# Nanobody mutations against a bacterial heavy metal-binding domain-containing protein

The target was a bacterial heavy metal-binding domain-containing protein.

Target sequence: MTSNSLLDREIIGALGNVTGISATAASTDKGFRKAEQEALADIMRQGIQMGANAIVDLKMTTGSYEQQGSQWMVSKVVYYGTAVKV

Starting nanobody, numbered sequentially along the chain: QVQLVESGGGPVEAGGSLRLSCAASGRTSRIFQLAWFRQAPGKEREFLSVLLWRVDGTSIADSVKGRFTMSRDPAKITVYLQMNGLKPEDTAVYYCAAPRRLLLYLSERPEDYDDWGQGTQVTVSS

Folding the sequences together gives this model.
Amino acid sequence: MTSNSLLDREIIGALGNVTGISATAASTDKGFRKAEQEALADIMRQGIQMGANAIVDLKMTTGSYEQQGSQWMVSKVVYYGTAVKV
Amino acid sequence: QVQLVESGGGPVEAGGSLRLSCAASGRTSRIFQLAWFRQAPGKEREFLSVLLWRVDGTSIADSVKGRFTMSRDPAKITVYLQMNGLKPEDTAVYYCAAPRRLLLYLSERPEDYDDWGQGTQVTVSS
């Protein structure tokens, strides 16, 4: 019976750290959901480009910044993890 | 971890239809694909269908293509298996499963799935 740790599945190769970042800088709930989907698609694309078939230790965070020339704060969504072959 | 609960099973006559449901709860933000499997007595788990959650992508086993259709509820993390033209050989426990890793392919292998429901029994009488 496998567990849900790194030892649960044989990892043939760890290819390195990978990130996905949204194109949308969100200031609304709807914009945030769009940004989340964008970041997920981006990390998947980056993983495939590295020759990975899975991403482990997947985490999501946000980066907030002031929109150019305004006081309005916006956020990008960032997914990050480790690209691997399993 | 996610909890997966299958429902909709039961007895049905040959030629009949059933719709199975799989509802996910817990850490559902980590669900990227959901799959249906079945296991008949004395047999290995058999892949039926898989659906990617956040992008377009589905696959269905040749053995049930044309009779079974997988779909999802856009409002919540729930997937369905519509089963038509049921036959006695479809008698099995039906399972819903999710991997914990972000897989970059549509997996048909049971060993790639970490979270499994308890299963729902489908019994097709002749």

All structures and effects on binding here were computed predictions, not measurements.

## 1. R54K+E111Y

Modeling suggested that with R54K+E111Y the binder kept about the same affinity. In CDR2, Arg54 had rested against the target's Leu40. Lysine kept that contact, added a salt bridge to target Glu36, and hydrogen bonded to Tyr79 and the Gln37 backbone. In CDR3, Tyr111 lost the glutamate's faint contact with target Arg9, and binder Arg101 also left Arg9. Gains and losses may have canceled, and neither mutation was kept.

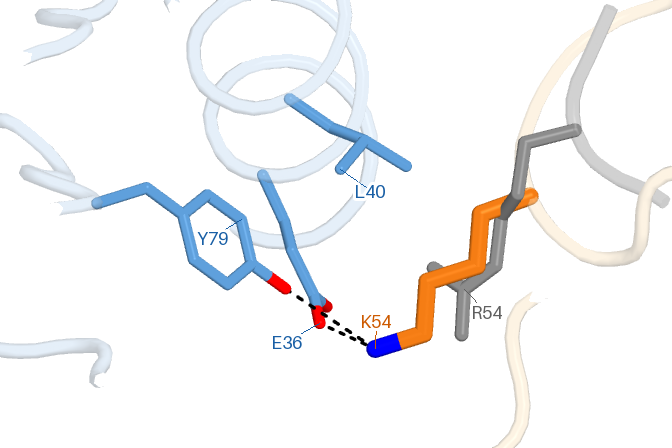
R54K near target Glu36, Leu40 and Tyr79, with the old side chain in gray, the new one in orange and target residues in blue. In every panel, a dashed line is a polar contact in that particular model; some don't hold up in repeat predictions, and the text doesn't count them.

## 2. T58S+R101M

The prediction for T58S+R101M was improved binding. Binder position 58, in CDR2, had no stable contact either way. In CDR3, Arg101 had lain against target Arg9 and Val56, putting two positive charges close together. Methionine kept both contacts without the charge and reached target Val86, while binder Val55 picked up target Leu40. Relief of repulsion was a plausible explanation, although R101M was not tested alone. This design became the parent sequence.

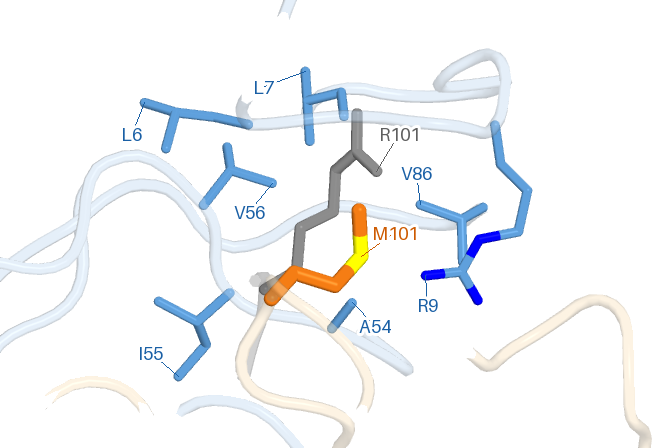
R101M with target residues including Arg9, Val56 and Val86.

## 3. F32Y+L104F

Once F32Y+L104F was made, the modeled interaction was weakened. Phe32 in CDR1 had touched target Leu40 and Leu58, but the more polar tyrosine held only Leu58. Binder Val55 also lost target Leu40 and Ala41, though Arg100 gained target Leu6.

In CDR3, Leu104 had sat between the target's helix (Met44, Gly47, Ile48) and its Ala52 to Ile55 stretch, with a backbone hydrogen bond to Asn53. Phenylalanine preserved all of this, so the visible damage was to hydrophobic packing around Leu40. The parent sequence stayed.

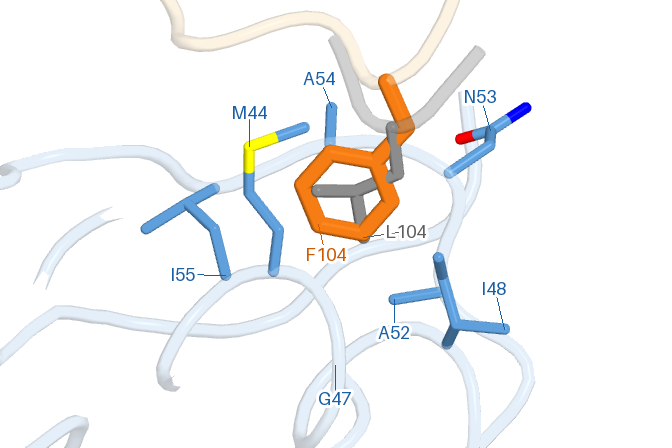
L104F among target Met44, Gly47, Ile48 and Ala52 to Ile55.

## 4. R54S+L104S+E111T

Modeling suggested a large loss of affinity with R54S+L104S+E111T. The binder could not be placed reliably, so only the old contacts offered clues. Serine was probably too short to replace Arg54, which in the parent sequence paired with target Glu36 and touched Leu40. At binder position 104, it would leave a largely hydrophobic pocket underfilled. Glu111 had only grazed target Arg9, making it a less likely culprit. The design was dropped.

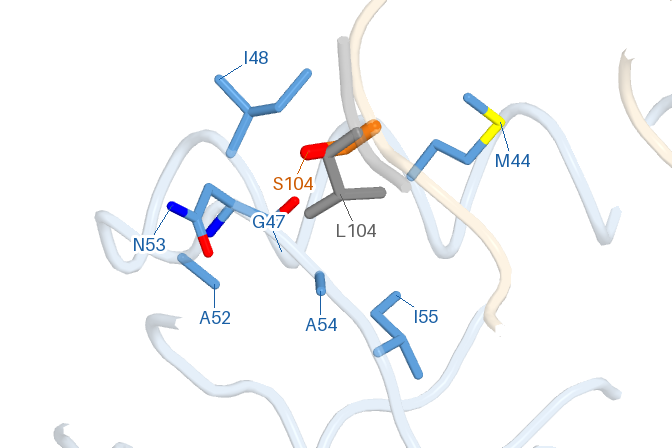
L104S, overlaid on the parent pose, with target residues including Met44, Ile48 and Ile55.

## 5. L104R+E111D

For L104R+E111D, predicted binding was severely impaired. No dependable pose emerged. Shortening binder Glu111 kept its charge and put only a marginal contact with target Arg9 at risk. Arginine at 104, however, brought a long, charged side chain to the spot where leucine had nestled against target Met44, Ile48 and Ile55. Burying a charge is costly, which made this the likelier problem. Neither mutation was carried forward.

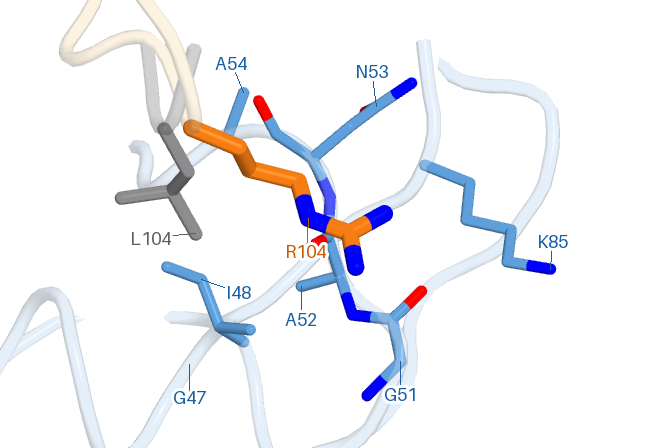
L104R, overlaid on the parent pose, with target residues including Ile48, Asn53 and Lys85.

## 6. L104I+Y105F+D114H

With L104I+Y105F+D114H in CDR3, the computed interaction was badly undermined. Yet Ile104 kept leucine's neighbors and backbone hydrogen bond, and Phe105 kept tyrosine's contact with target Asn53 while adding Val86. His114 gave up only a light touch on target Arg9. In CDR2, Arg54 lost its salt bridge to target Glu36, and Val55 lost Leu40. Isoleucine's branching near the backbone may have fitted less well, but the contacts did not explain so large a drop. The parent sequence was retained.

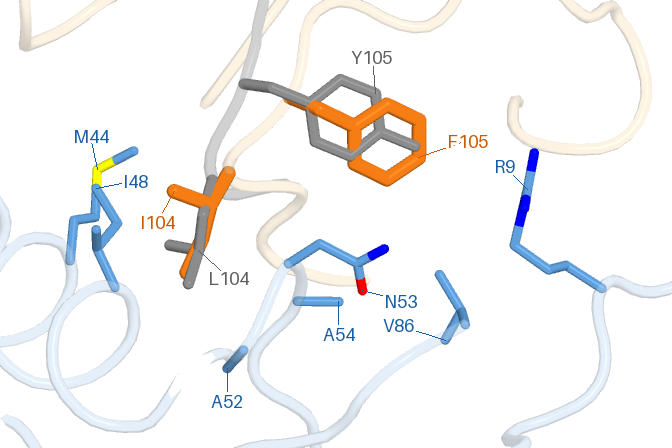
L104I and Y105F with target residues including Met44, Ile48, Asn53 and Val86.

## 7. D112N+D114P

Modeling suggested that D112N+D114P left affinity about where it was. Binder Asp112 had formed a salt bridge with target Arg9, which asparagine replaced with a hydrogen bond. Pro114 lay against target Asp8 instead of brushing Arg9, and binder Met101 gained target Ala54. Both CDR3 charges could apparently be spared when other contacts stood in for them. With no clear gain, the mutations were not kept.

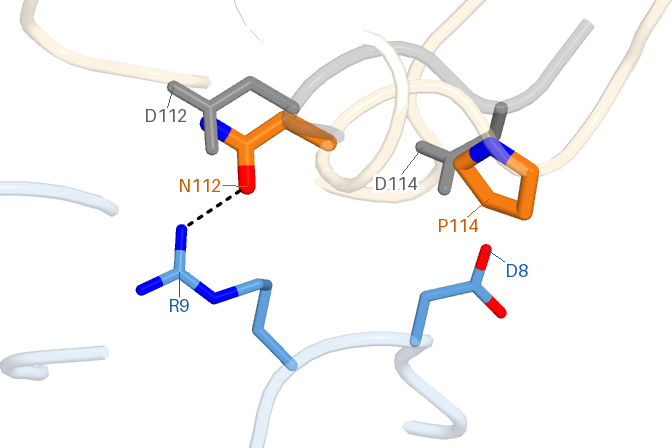
D112N and D114P beside target Asp8 and Arg9.

## 8. R54K+Y113L

The computed result for R54K+Y113L was stronger binding. Lys54 made the same salt bridge to target Glu36 and the same contact with Leu40 as arginine had, while CDR3 position 113 had no lasting contact before or after. The contacts therefore did not explain the gain. R54K had also appeared in the neutral design 1, but with a different partner and parent, so neither mutation could take the credit. Both entered the parent sequence.

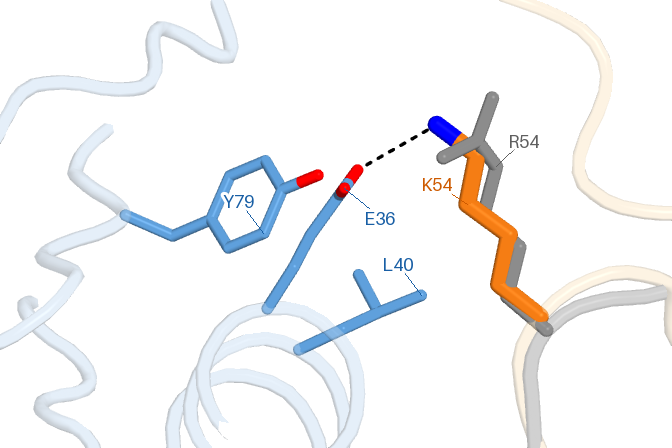
R54K alongside target Glu36, Leu40 and Tyr79.

## 9. R30S+F32Y+M101R

After R30S+F32Y+M101R, the predicted interaction was weaker. The binder shifted on the target. Met101 had covered target Leu7, Arg9, Ala54, Val56 and Val86, whereas the restored arginine held none of them. In CDR1, Tyr32 traded target Leu40 and Leu58 for a glancing contact with Gln37, and Ser30 lost arginine's slight touch on Leu58.

Binder Asp112 and Asp114 also let go of target Arg9, while binder Arg109 moved unfavorably close to it. The result fitted a preference for nonpolar side chains at 32 and 101, and the design was discarded.

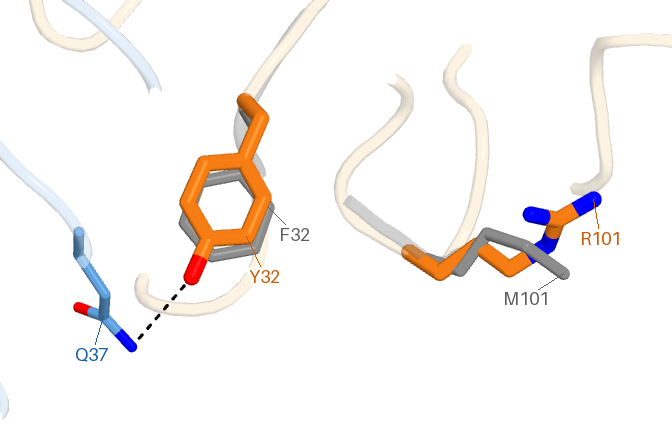
M101R and F32Y with target Gln37, the old binder being overlaid on the new pose.

## 10. L103P+L104F+E108G

Modeling suggested that L103P+L104F+E108G cost the binder a great deal of affinity. Its placement became uncertain. Binder Leu103 had leaned on target Arg9, Leu104 had filled the pocket, and Glu108 had made no consistent contact. Phe104 had still docked in design 3, which cast suspicion on the other changes. Proline could have distorted CDR3 between Leu102 and position 104, whose backbones had bonded to target Ile55 and Asn53, and glycine could have loosened the loop. None was kept.

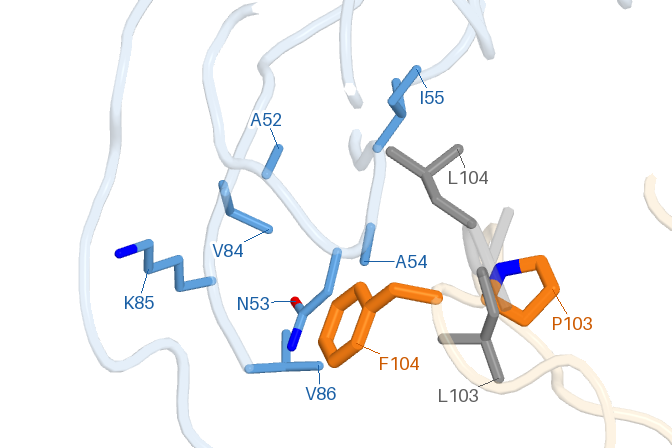
L103P and L104F, overlaid on the parent pose, near target Ala52 to Ile55 and Val84 to Val86.

## 11. R30E+D114S

The prediction for R30E+D114S was reduced binding. Glu30 lost arginine's weak contact with target Leu58. In this parent sequence, Asp114 had formed a salt bridge with target Arg9, albeit near the like-charged Asp8, and serine engaged neither. Binder Asp112 lost its backbone hydrogen bond to Arg9, Arg109 approached that positive charge, and Arg100 gained target Leu7. Unlike in design 7, both acidic positions lost their grip, which may explain the different result. The parent sequence stood.

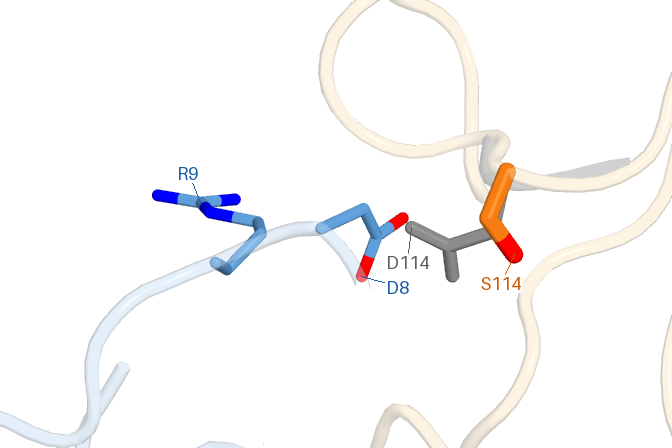
D114S next to target Asp8 and Arg9.

## 12. L103I+Y105W

Once L103I+Y105W was introduced, the modeled interaction was greatly weakened. There was no trustworthy pose to inspect. Binder Leu103 had contacted target Arg9, and Tyr105 had lain over Asn53. A branched isoleucine and a bulkier tryptophan on either side of Leu104 may have disturbed its seating, but their effects could not be separated. Both were rejected.

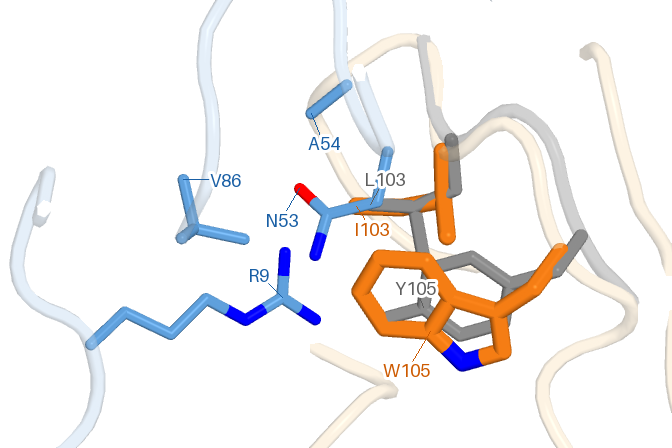
L103I and Y105W with target Arg9, Asn53, Ala54 and Val86.

## 13. L102F+L103P

Modeling suggested a steep fall in affinity with L102F+L103P. The binder no longer had a well-defined position. Its Leu102 had fitted among target Leu40, Met44, Ile55 and Leu58, with a backbone hydrogen bond to Ile55. A rigid ring might have crowded that site, while proline, replacing Leu103 beside target Arg9, might have bent the backbone away from the target strand. The parent sequence was unchanged.

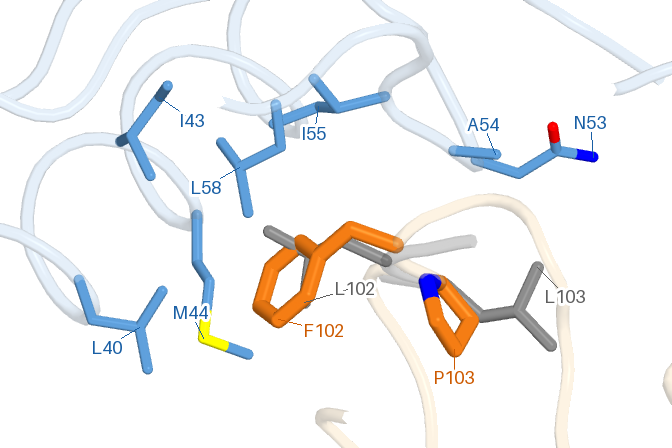
L102F and L103P with target residues including Leu40, Met44, Ile55 and Leu58.

## 14. L103F+L104R+D112N

For L103F+L104R+D112N, computed binding was heavily impaired. As in design 5, an arginine in the Leu104 pocket coincided with the loss of a reliable pose, again suggesting a poorly accommodated charge. Binder Asp112 had hydrogen bonded to target Arg9, but asparagine there had been tolerated in design 7. Phenylalanine's added bulk at 103, also beside Arg9, may have contributed. The design was set aside.

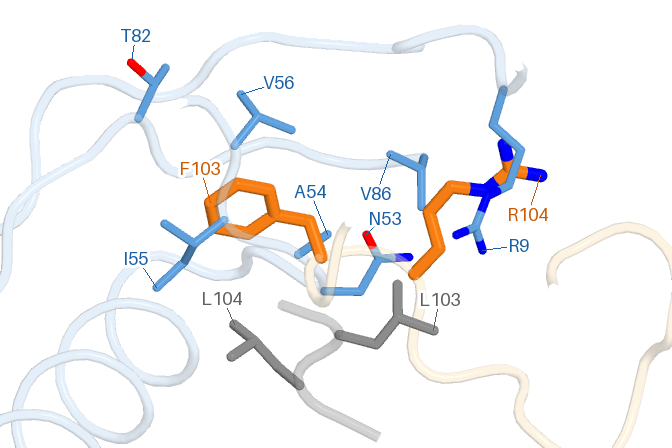
L103F and L104R, overlaid on the parent pose, with target residues including Arg9, Asn53, Ile55 and Val86.

## 15. L52F+P99L+L103K

With L52F+P99L+L103K in place, the predicted interaction was strengthened. In CDR2, Leu52 had made no persistent contact, but the larger phenylalanine reached target Met44. In CDR3, Leu99 lost proline's slight touch on target Arg9, and Lys103 left Arg9 to skim Met44, Asn53, Ala54 and Val86.

Meanwhile, binder Phe32 lost target Leu40, Lys54 lost its Glu36 salt bridge, and Met101 lost Val56. New packing on Met44, or a loop reshaped by removing proline, may have outweighed these losses, though no mutation was isolated. All three joined the parent sequence.

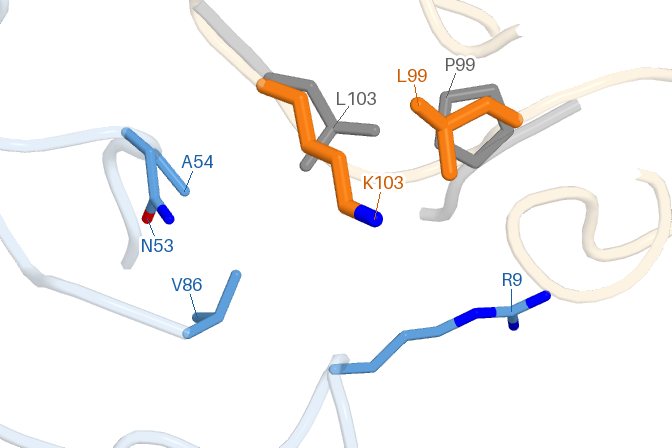
P99L and L103K with target Arg9, Asn53, Ala54 and Val86.

## 16. L104Q+Y105H+D112E

Modeling suggested that the binder lost much of its affinity with L104Q+Y105H+D112E. No convincing pose remained. Binder Asp112 had already stopped contacting the target, so attention fell on the other two. Glutamine brought a polar amide to leucine's hydrophobic pocket, and histidine offered a smaller, more polar ring where Tyr105 had covered target Ile48 and Asn53. Both plausibly weakened packing, and the design was not adopted.

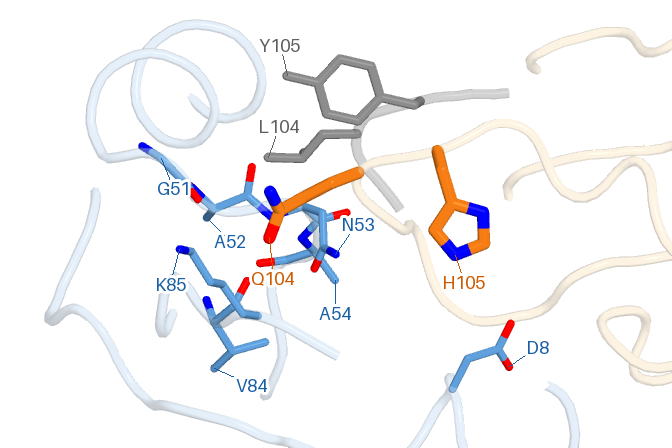
L104Q and Y105H, overlaid on the parent pose, with target residues including Ala52, Asn53 and Ala54.

## 17. V55S+L102Y+R109N

The prediction for V55S+L102Y+R109N was far poorer binding. Again the binder could not be positioned with confidence. Its Val55 had covered target Leu40, Ala41 and Met44, which a small, polar serine would do poorly. Tyrosine added bulk and a hydroxyl at Leu102's neighboring hydrophobic site, while Arg109 had held no regular contact. Two changes to the same nonpolar patch probably accounted for the loss, and the parent sequence was kept.

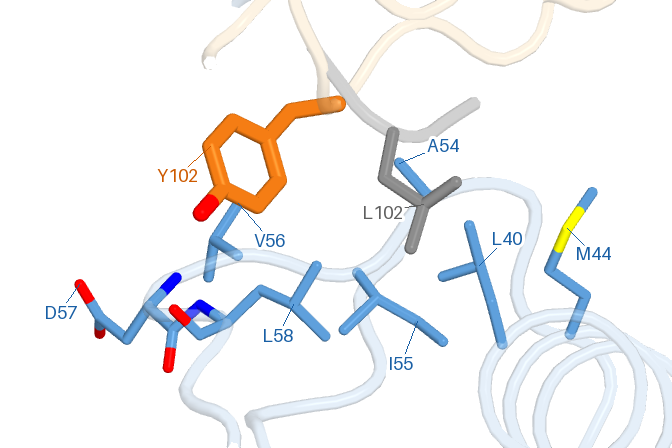
L102Y, overlaid on the parent pose, with target residues including Leu40, Met44, Ile55 and Leu58.

## The final design and what the target favored

Design 15 was the best overall, carrying L52F+R54K+T58S+P99L+R101M+L103K+Y113L. It had a confidently modeled interface and was predicted to bind far better than the starting nanobody.

Final sequence: QVQLVESGGGPVEAGGSLRLSCAASGRTSRIFQLAWFRQAPGKEREFLSVLFWKVDGSSIADSVKGRFTMSRDPAKITVYLQMNGLKPEDTAVYYCAALRMLKLYLSERPEDLDDWGQGTQVTVSS

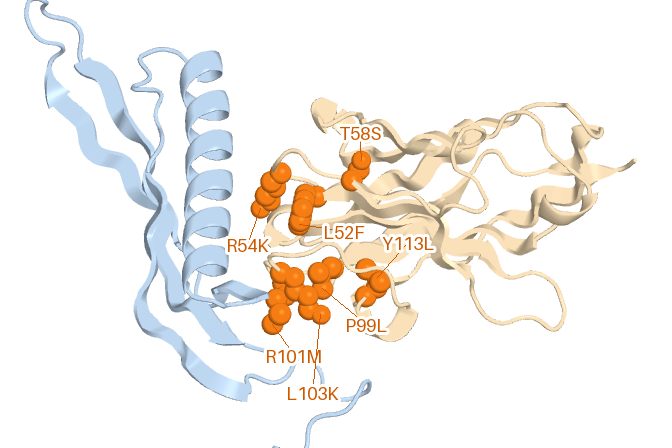
The final complex, with the target in pale blue, the binder in pale orange and side chains that differ from the start as orange spheres.

The predictions favored a mostly hydrophobic interface anchored by binder Leu102 and Leu104. These filled the space between the target's helix and strand while their backbones bonded to target Ile55 and Asn53. Every design replacing either leucine fared worse, though always with other mutations present.

Around that core, the favored binder had Phe32 on target Leu58, Phe52 on Met44, Val55 across Leu40, Ala41 and Met44, and Tyr105 over Ile48 and Asn53. Lys54 lay on Leu40 and an uncharged Met101 on Ala54, while position 103 accepted lysine. Salt bridges to target Glu36 and Arg9 appeared optional, since the final interface had neither.

The predictions argued against polar or charged residues at binder position 104, aromatic rings at 102, proline at 103, and tyrosine at 32. They also favored keeping Val55 nonpolar and keeping binder arginines away from target Arg9.